# Mutating a nanobody against a DUF2750 protein

The target was a DUF2750 domain-containing protein from Gammaproteobacteria.

Target sequence: MTNELSTDQRVALLVAPDAERLTYFVEKVKESKEVWSLSNEEGYVMVETDDGDCVMVWPDAEFAAQWAVDEWDDCEPVGIALEEFQSTWIPSLEKDEITLAVFPNIEDEGRLTSASELKVLLEG

Starting nanobody, numbered sequentially along the chain: EVQLVESGGGLVQPGGSLTLSCAASGFPIILFSMAWYRQAPGKKRELVAGINFLGRTKYMDSVKGRFTISRDNAKNSVYLQMNSLRAEDTAVYYCAAKSPFFRSGEEGELYWGQGTLVTVSS

Here is the predicted structure of the unmutated complex.
């Protein structure tokens, strides 16, 4: 018996609008106390977008793992404690003006969120 | 701003030991990959030891078993314990930090300290 998402629930989230995925991310991360990203030996993946550099974050490891393909096939999911994310990642991203791609799906990087905006959402 | 300040260099006899320290400010080292490089006169700067953001270590072949890299996240500091020192270890040693975020096909930015001189001589 688990509290994990069913296959149907996962598909529904992946095709949901980015605002709905952002809401799910915030709620899930507050509950689980973990934020997921991708890393290899060089560090955490950062992607270039038309609006600047961003880092990708996911609500669980399975969603993150779907991105470990092609140019990132040497990457794996990495969990970051929520407290560490809020105390170290958020300030560093704010300082460097790096945005977050929150819960992107495989077809698109989704909604870009500033570190300041995500900080407020996670503290709410 | 990112700053790295090395200390602990000096004159030591062959077979001796030294501990180098690197104090970091302006960023939390827990996110960064940290490394020690060295540069002897007339030579290119070379990687000596690294400890990545996940805590995994690597060493150049000639120092394996003699040098140990470590970090103390609470003191925001990185250390290089150097044992069984040899004349060829004489160099300026530099602390380096690599940004935790990288783009596909690119290496992250490196930040450098000013260096600390280690001289191994009888």
């Amino acid at each position: 018996m688990t509290n994990e998402l069913s296959t149907d629930q996962r598909v529904a989230l992946l095709v949901a609008p980015d605002a709905e995925r952002l809401t799910y991310f915030v709620e899930k991360v507050k509950e689980s106390k973990e934020v997921w990203s991708l890393s290899n030996e060089e560090g955490y993946v950062m992607v270039e977008t038309d609006d600047g550099d961003c880092v990708m974050v996911w609500p669980d490891a399975e969603f993150a793992a779907q991105w470990a393909v092609d140019e990132w096939d040497d990457c794996e999911p990495v969990g970051i404690a929520l407290e560490e994310f809020q105390s170290t990642w958020i300030p560093s991203l704010e300082k460097d003006e790096i945005t977050l791609a929150v819960f992107p799906n495989i077809e698109d990087e989704g909604r870009l969120t500033s570190a300041s905006e995500l900080k407020v959402l996670l503290e709410g | 701003e990112v700053q790295l300040v090395e200390s602990g260099g000096g004159l030591v006899q062959p077979g001796g030991s030294l501990t180098l320290s690197c104090a970091a400010s302006g960023f939390p080292i827990i996110l960064f990959s940290m490394a020690w490089y060295r540069q002897a006169p007339g030579k290119k700067r070379e990687l000596v030891a690294g400890i990545n953001f996940l805590g995994r270590t690597k060493y150049m072949d000639s120092v394996k078993g003699r040098f140990t890299i470590s970090r103390d996240n609470a003191k925001n500091s990185v250390y290089l314990q150097m044992n069984s020192l040899r004349a060829e270890d004489t160099a300026v040693y530099y602390c380096a930090a690599k940004s935790p975020f990288f783009r596909s096909g690119e290496e992250g930015e490196l930040y450098w300290g000013q260096g600390t001189l280690v001289t191994v001589s009888s």

All structures and binding effects here were computed rather than measured.

## Trial 1: S104→R

With S104→R in CDR3, the nanobody was predicted to bind about as strongly as the starting design. Neither could be placed reliably on the target, so there were no contacts to interpret. The starting design remained the current lead.

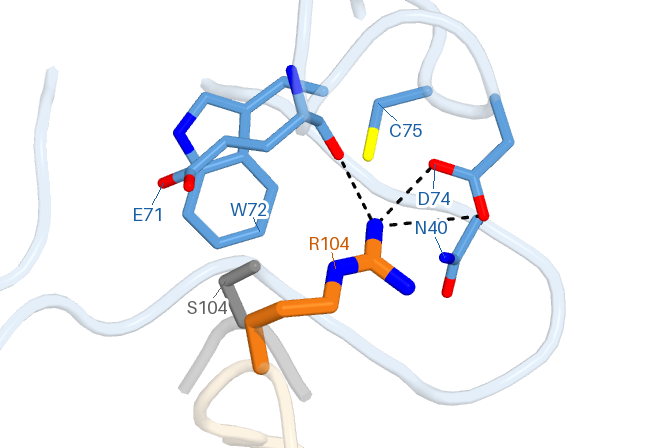
S104→R near target N40, E71, W72, D74 and C75, with the old side chain gray, the new one orange and target residues blue. Throughout, dashed lines are the polar contacts of just the one model drawn; a bond that most other predictions lack is treated as absent in the text.

## Trial 2: F53→H/S104→R

Relative to the current lead, F53→H/S104→R made the predicted interaction far stronger, and both mutations were kept. A well-defined binding mode emerged. In CDR2, H53 hydrogen-bonded to the target's S39 and N40 backbone and rested against its G43 and Y44. The nanobody's R104 formed a salt bridge with target D74, leaned on W72 and hydrogen-bonded to the E71 backbone.

Since S104→R alone had changed little, histidine appeared to make the difference, perhaps by offering polar atoms that phenylalanine lacks. It was not tried with S104 still in place.

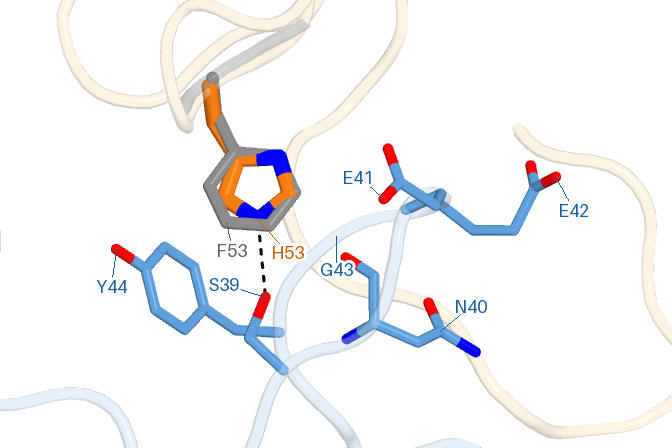
F53→H beside the target stretch from S39 to Y44.

## Trial 3: L54→R

By the model's reckoning, the L54→R variant was a weaker binder than the current lead. In CDR2, leucine had sat against target V78. Arginine instead formed a salt bridge with target E76, and the nanobody's H53 lost its bond to the target's N40 backbone. The charge pair probably did not repay those losses, and leucine stayed.

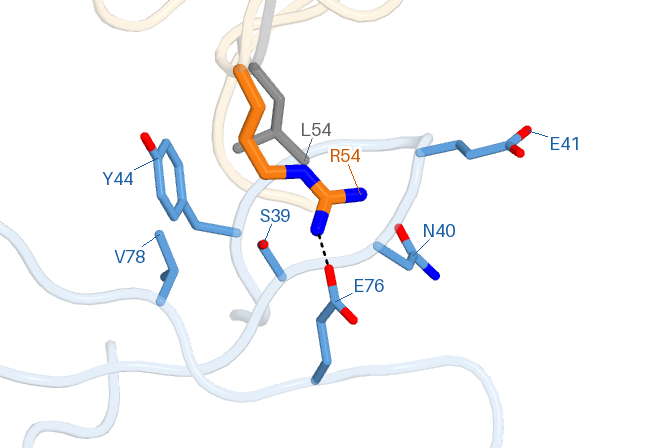
L54→R with target residues including N40, E76 and V78.

## Trial 4: F102→Y

The nanobody carrying F102→Y roughly matched the current lead in predicted binding and was not kept. Like phenylalanine, this CDR3 tyrosine lay against target N40, E42, G43 and Y44 and made main-chain hydrogen bonds with Y44 and M46. It gave up contact with target V45 and W72, and the nanobody's R103 left target M46, apparently at little cost.

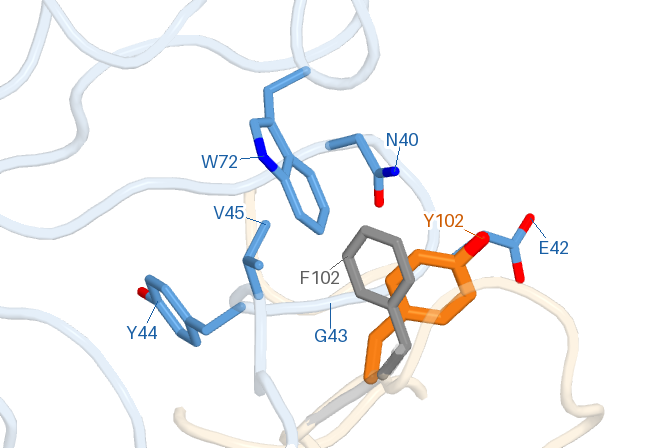
F102→Y among target N40, E42, G43, Y44, V45 and W72.

## Trial 5: R104→V

Bearing R104→V, the nanobody bound with essentially unchanged computed strength, so arginine stayed. Valine still touched target W72 but lacked arginine's links to target D74 and E71. The bond from nanobody H53 to the target's N40 backbone also disappeared. These polar contacts seemed to bring little net benefit.

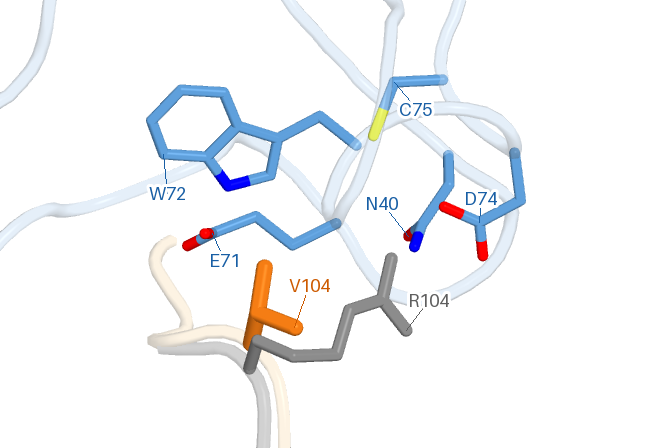
R104→V near target N40, E71, W72, D74 and C75.

## Trial 6: G26→S

Compared with the current lead, G26→S left the modelled interaction about the same. This CDR1 glycine had only grazed target K95, and serine made no lasting contact, suggesting a peripheral position. Glycine was retained.

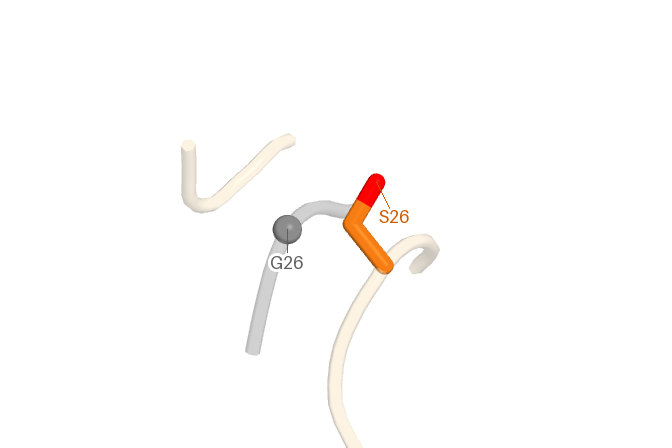
G26→S, with no target residue near enough to draw.

## Trial 7: S33→N

The model judged the S33→N variant a stronger binder, and it became the current lead. In CDR1, serine had merely brushed target E41 and E42, whereas the longer asparagine hydrogen-bonded to the E42 backbone. That bond plausibly outweighed the losses elsewhere: nanobody I30 parted from target E84, and nanobody K98 lost its salt bridge to target E42.

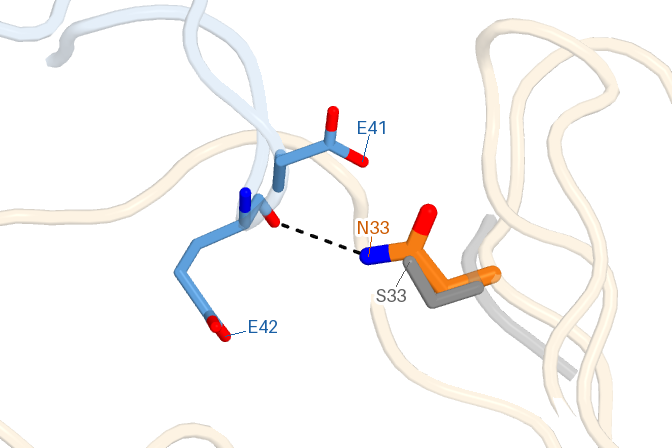
S33→N beside target E41 and E42.

## Trial 8: R104→L

The design carrying R104→L was about level with the current lead in predicted binding and was set aside. Leucine nestled against target E71 and W72, without arginine's backbone hydrogen bond or its salt bridge to target D74. As with valine, nonpolar contact seemed an adequate substitute for charge.

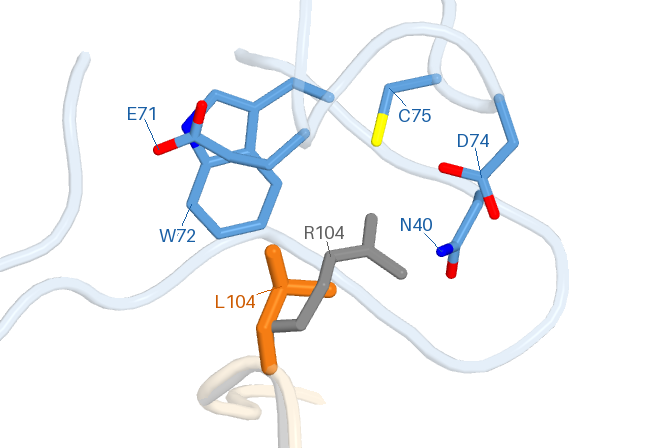
R104→L near target N40, E71, W72, D74 and C75.

## Trial 9: L31→Y

With L31→Y, the nanobody was predicted to bind far less strongly, so leucine stayed. That CDR1 leucine had fitted against T88 and W89 on a target helix. Tyrosine kept those contacts and added hydrogen bonds to target E84 and T88. However, nanobody N52 lost its bond to target E41, and nanobody L54 left target V78. The larger ring may have disturbed how the nanobody sat.

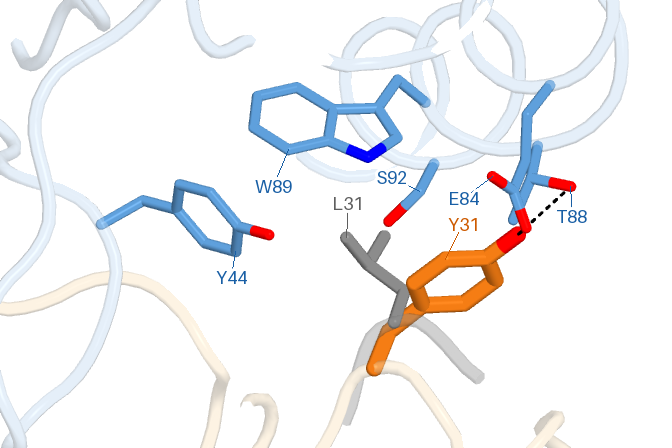
L31→Y among target Y44, E84, T88, W89 and S92.

## Trial 10: P28→M/F101→V

Relative to the current lead, P28→M/F101→V made the computed interaction far weaker, and neither mutation was kept. The nanobody's P28 had touched target T88, while its F101 had occupied a hydrophobic patch of target Y44, M46, V55, W89 and L93. The variant could not be positioned with confidence. Shrinking F101 was a plausible cause, but the mutations were not tested separately.

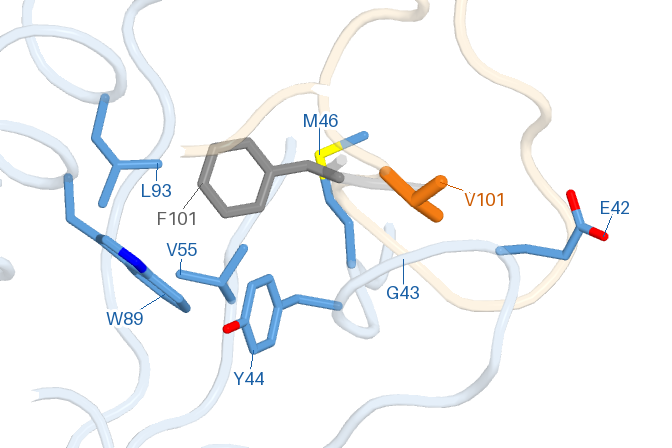
F101→V, overlaid on the earlier design's pose, with target residues including Y44, M46, V55, W89 and L93.

## Trial 11: L31→H

In the model's estimate, the L31→H variant was a weaker binder than the current lead, and it was dropped. Histidine traded leucine's contacts with target T88 and W89 for contacts with Y44 and I80 and hydrogen bonds to Y44 and E84. The nanobody's N52 and L54 lost the same links as in trial 9. New hydrogen bonds again seemed a poor replacement for leucine's nonpolar fit.

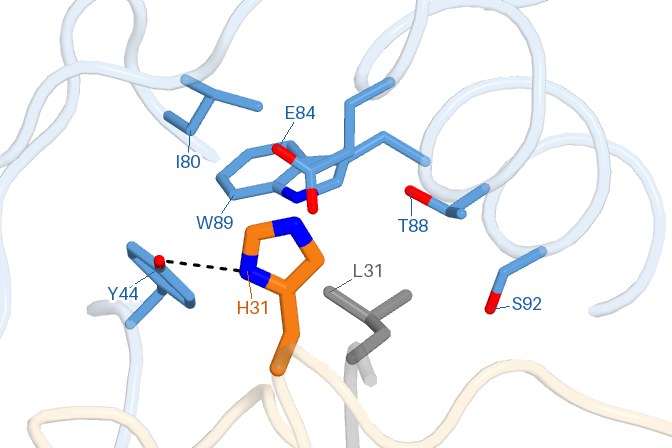
L31→H among target Y44, I80, E84, T88, W89 and S92.

## Trial 12: R104→Y

The nanobody carrying R104→Y outperformed the current lead in predicted binding and replaced it. Tyrosine gave up arginine's bond to the target's E71 backbone, but lay against target V45, W72 and D74 and swapped the D74 salt bridge for a hydrogen bond. Elsewhere, nanobody E1 met target K95, and nanobody R56 stopped resting on target E41.

A broad ring with a hydroxyl may have supplied a mix of surface contact and hydrogen bonding that arginine, valine and leucine could not.

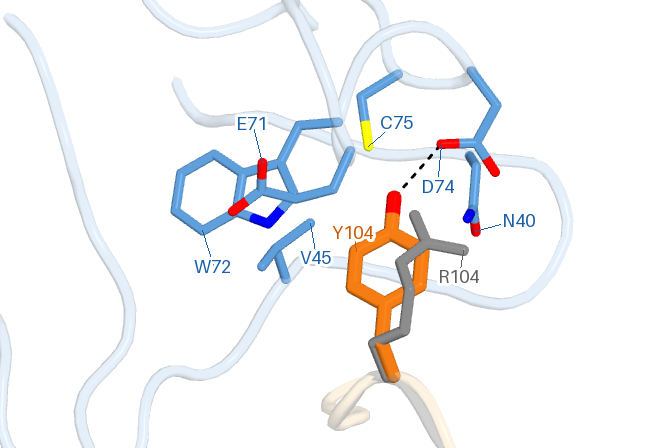
R104→Y near target N40, V45, E71, W72, D74 and C75.

## Trial 13: F102→R

Bearing F102→R, the nanobody was expected to bind less strongly, so phenylalanine stayed. Arginine preserved the main-chain bonds to target Y44 and M46, but of the target surface the ring had covered, it held only E42. Among other shifts, nanobody Y104 lost its contact with target V45 and its hydrogen bond to D74. Even beside an acidic residue, a ring apparently served better than a positive charge.

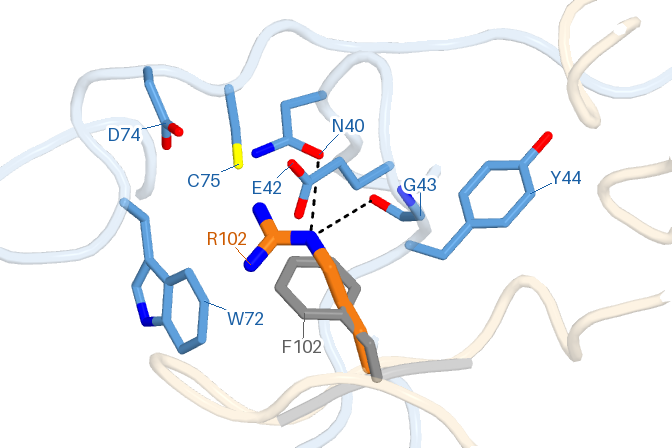
F102→R with target residues including N40, E42, G43, Y44 and D74.

## Trial 14: P100→A

Against the current lead, P100→A strengthened the predicted interaction and was carried forward. In CDR3, alanine kept proline's main-chain hydrogen bond with target Y44 but no longer pressed against that residue. Nanobody I30 gained contact with target E84 and T88, and nanobody Y104 hydrogen-bonded to target N40. The nanobody's E1 left target K95, and its H53 lost the bond to the target's N40 backbone.

The local contacts did not explain the gain. Removing proline's rigid ring may have let the surrounding loops settle better.

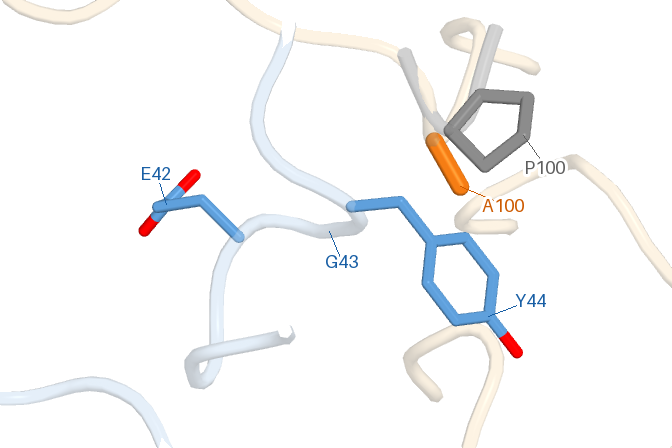
P100→A beside target E42, G43 and Y44.

## Trial 15: F102→S

The model rated the F102→S variant a weaker binder than the current lead, and it was not kept. Serine only skimmed target Y44 and M46, losing phenylalanine's broad contact and main-chain bonds. Nanobody A100 gained contact with target Y44, but nanobody Y104 lost its links to target N40 and V45. Together with the tyrosine and arginine results, this pointed to a preference for an aromatic ring.

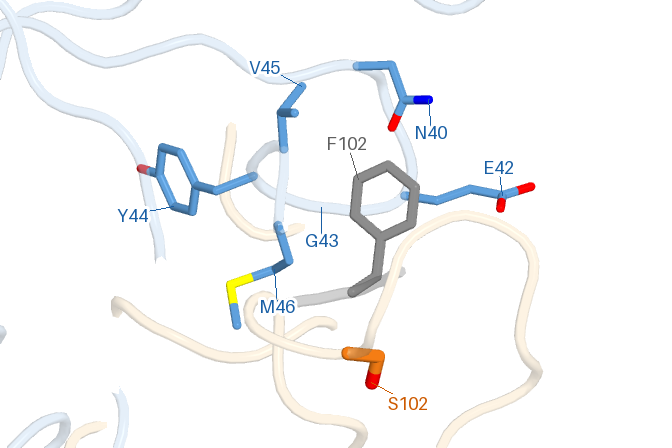
F102→S among target N40, E42, G43, Y44, V45 and M46.

## Trial 16: L31→Y

Carrying L31→Y, the updated nanobody fell far short of the current lead in predicted binding, so leucine remained. Like leucine, tyrosine touched target T88 and W89. It also reached target S92 and hydrogen-bonded to T88 and the W89 backbone, while nanobody P28 lost contact with T88.

This time nanobody N52 gained a bond to target E41, so losing that bond could not explain both tyrosine results. A poor fit against the helix seemed the likelier common cause.

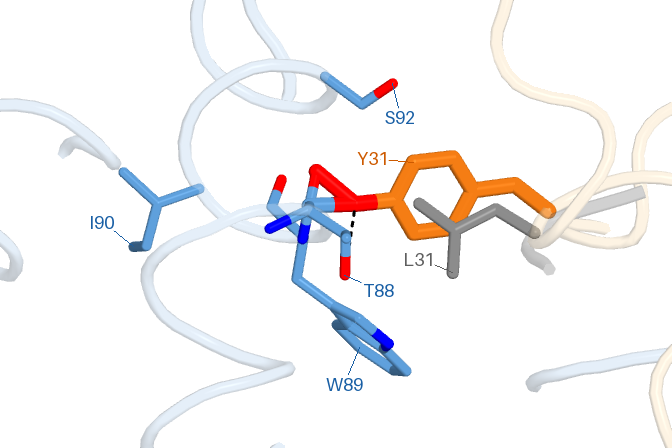
L31→Y beside target T88, W89, I90 and S92.

## Trial 17: I30→N

With I30→N, the nanobody's predicted binding strength was about unchanged, and isoleucine stayed. This CDR1 residue had rested on target E84 and T88. Asparagine hydrogen-bonded to both and still leaned on T88, suggesting that either polar or nonpolar contact could serve here.

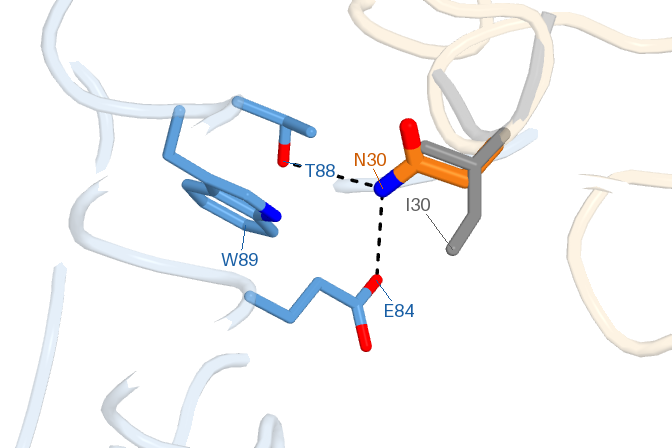
I30→N beside target E84, T88 and W89.

## The design with S33→N/F53→H/P100→A/S104→Y

The best design overall came from trial 14. It had a confidently modelled interface and was predicted to bind far better than the start.

Final sequence: EVQLVESGGGLVQPGGSLTLSCAASGFPIILFNMAWYRQAPGKKRELVAGINHLGRTKYMDSVKGRFTISRDNAKNSVYLQMNSLRAEDTAVYYCAAKSAFFRYGEEGELYWGQGTLVTVSS

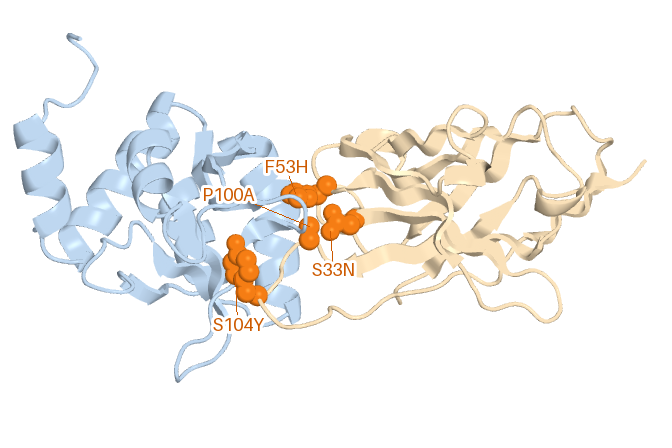
The final complex, with the target pale blue, the nanobody pale orange and side chains that differ from the start as orange spheres.

## What this target wants from a binder

The predictions favored a CDR3 that paired its backbone with target Y44 and M46 and placed aromatic rings around them. On the nanobody, F101 covered the hydrophobic patch, position 102 did best with phenylalanine or tyrosine, and position 104 preferred tyrosine. Alanine beat proline at 100. The nanobody's R103 formed salt bridges with target E48 and D53, though it was never varied.

In the other loops, the predictions favored hydrogen-bonding side chains at N33 and H53, facing the target's S39–Y44 stretch. They also favored leucine at 31, against target T88 and W89, and at 54, against target V78. Nanobody positions 26 and 30 tolerated the polar replacements tried.

The changes to avoid, by these predictions, were polar rings at 31, arginine at 54, arginine or serine at 102, and the P28→M/F101→V pair. Extra hydrogen bonds or salt bridges were no guarantee of stronger predicted binding, especially where they came at the price of a well-fitting leucine.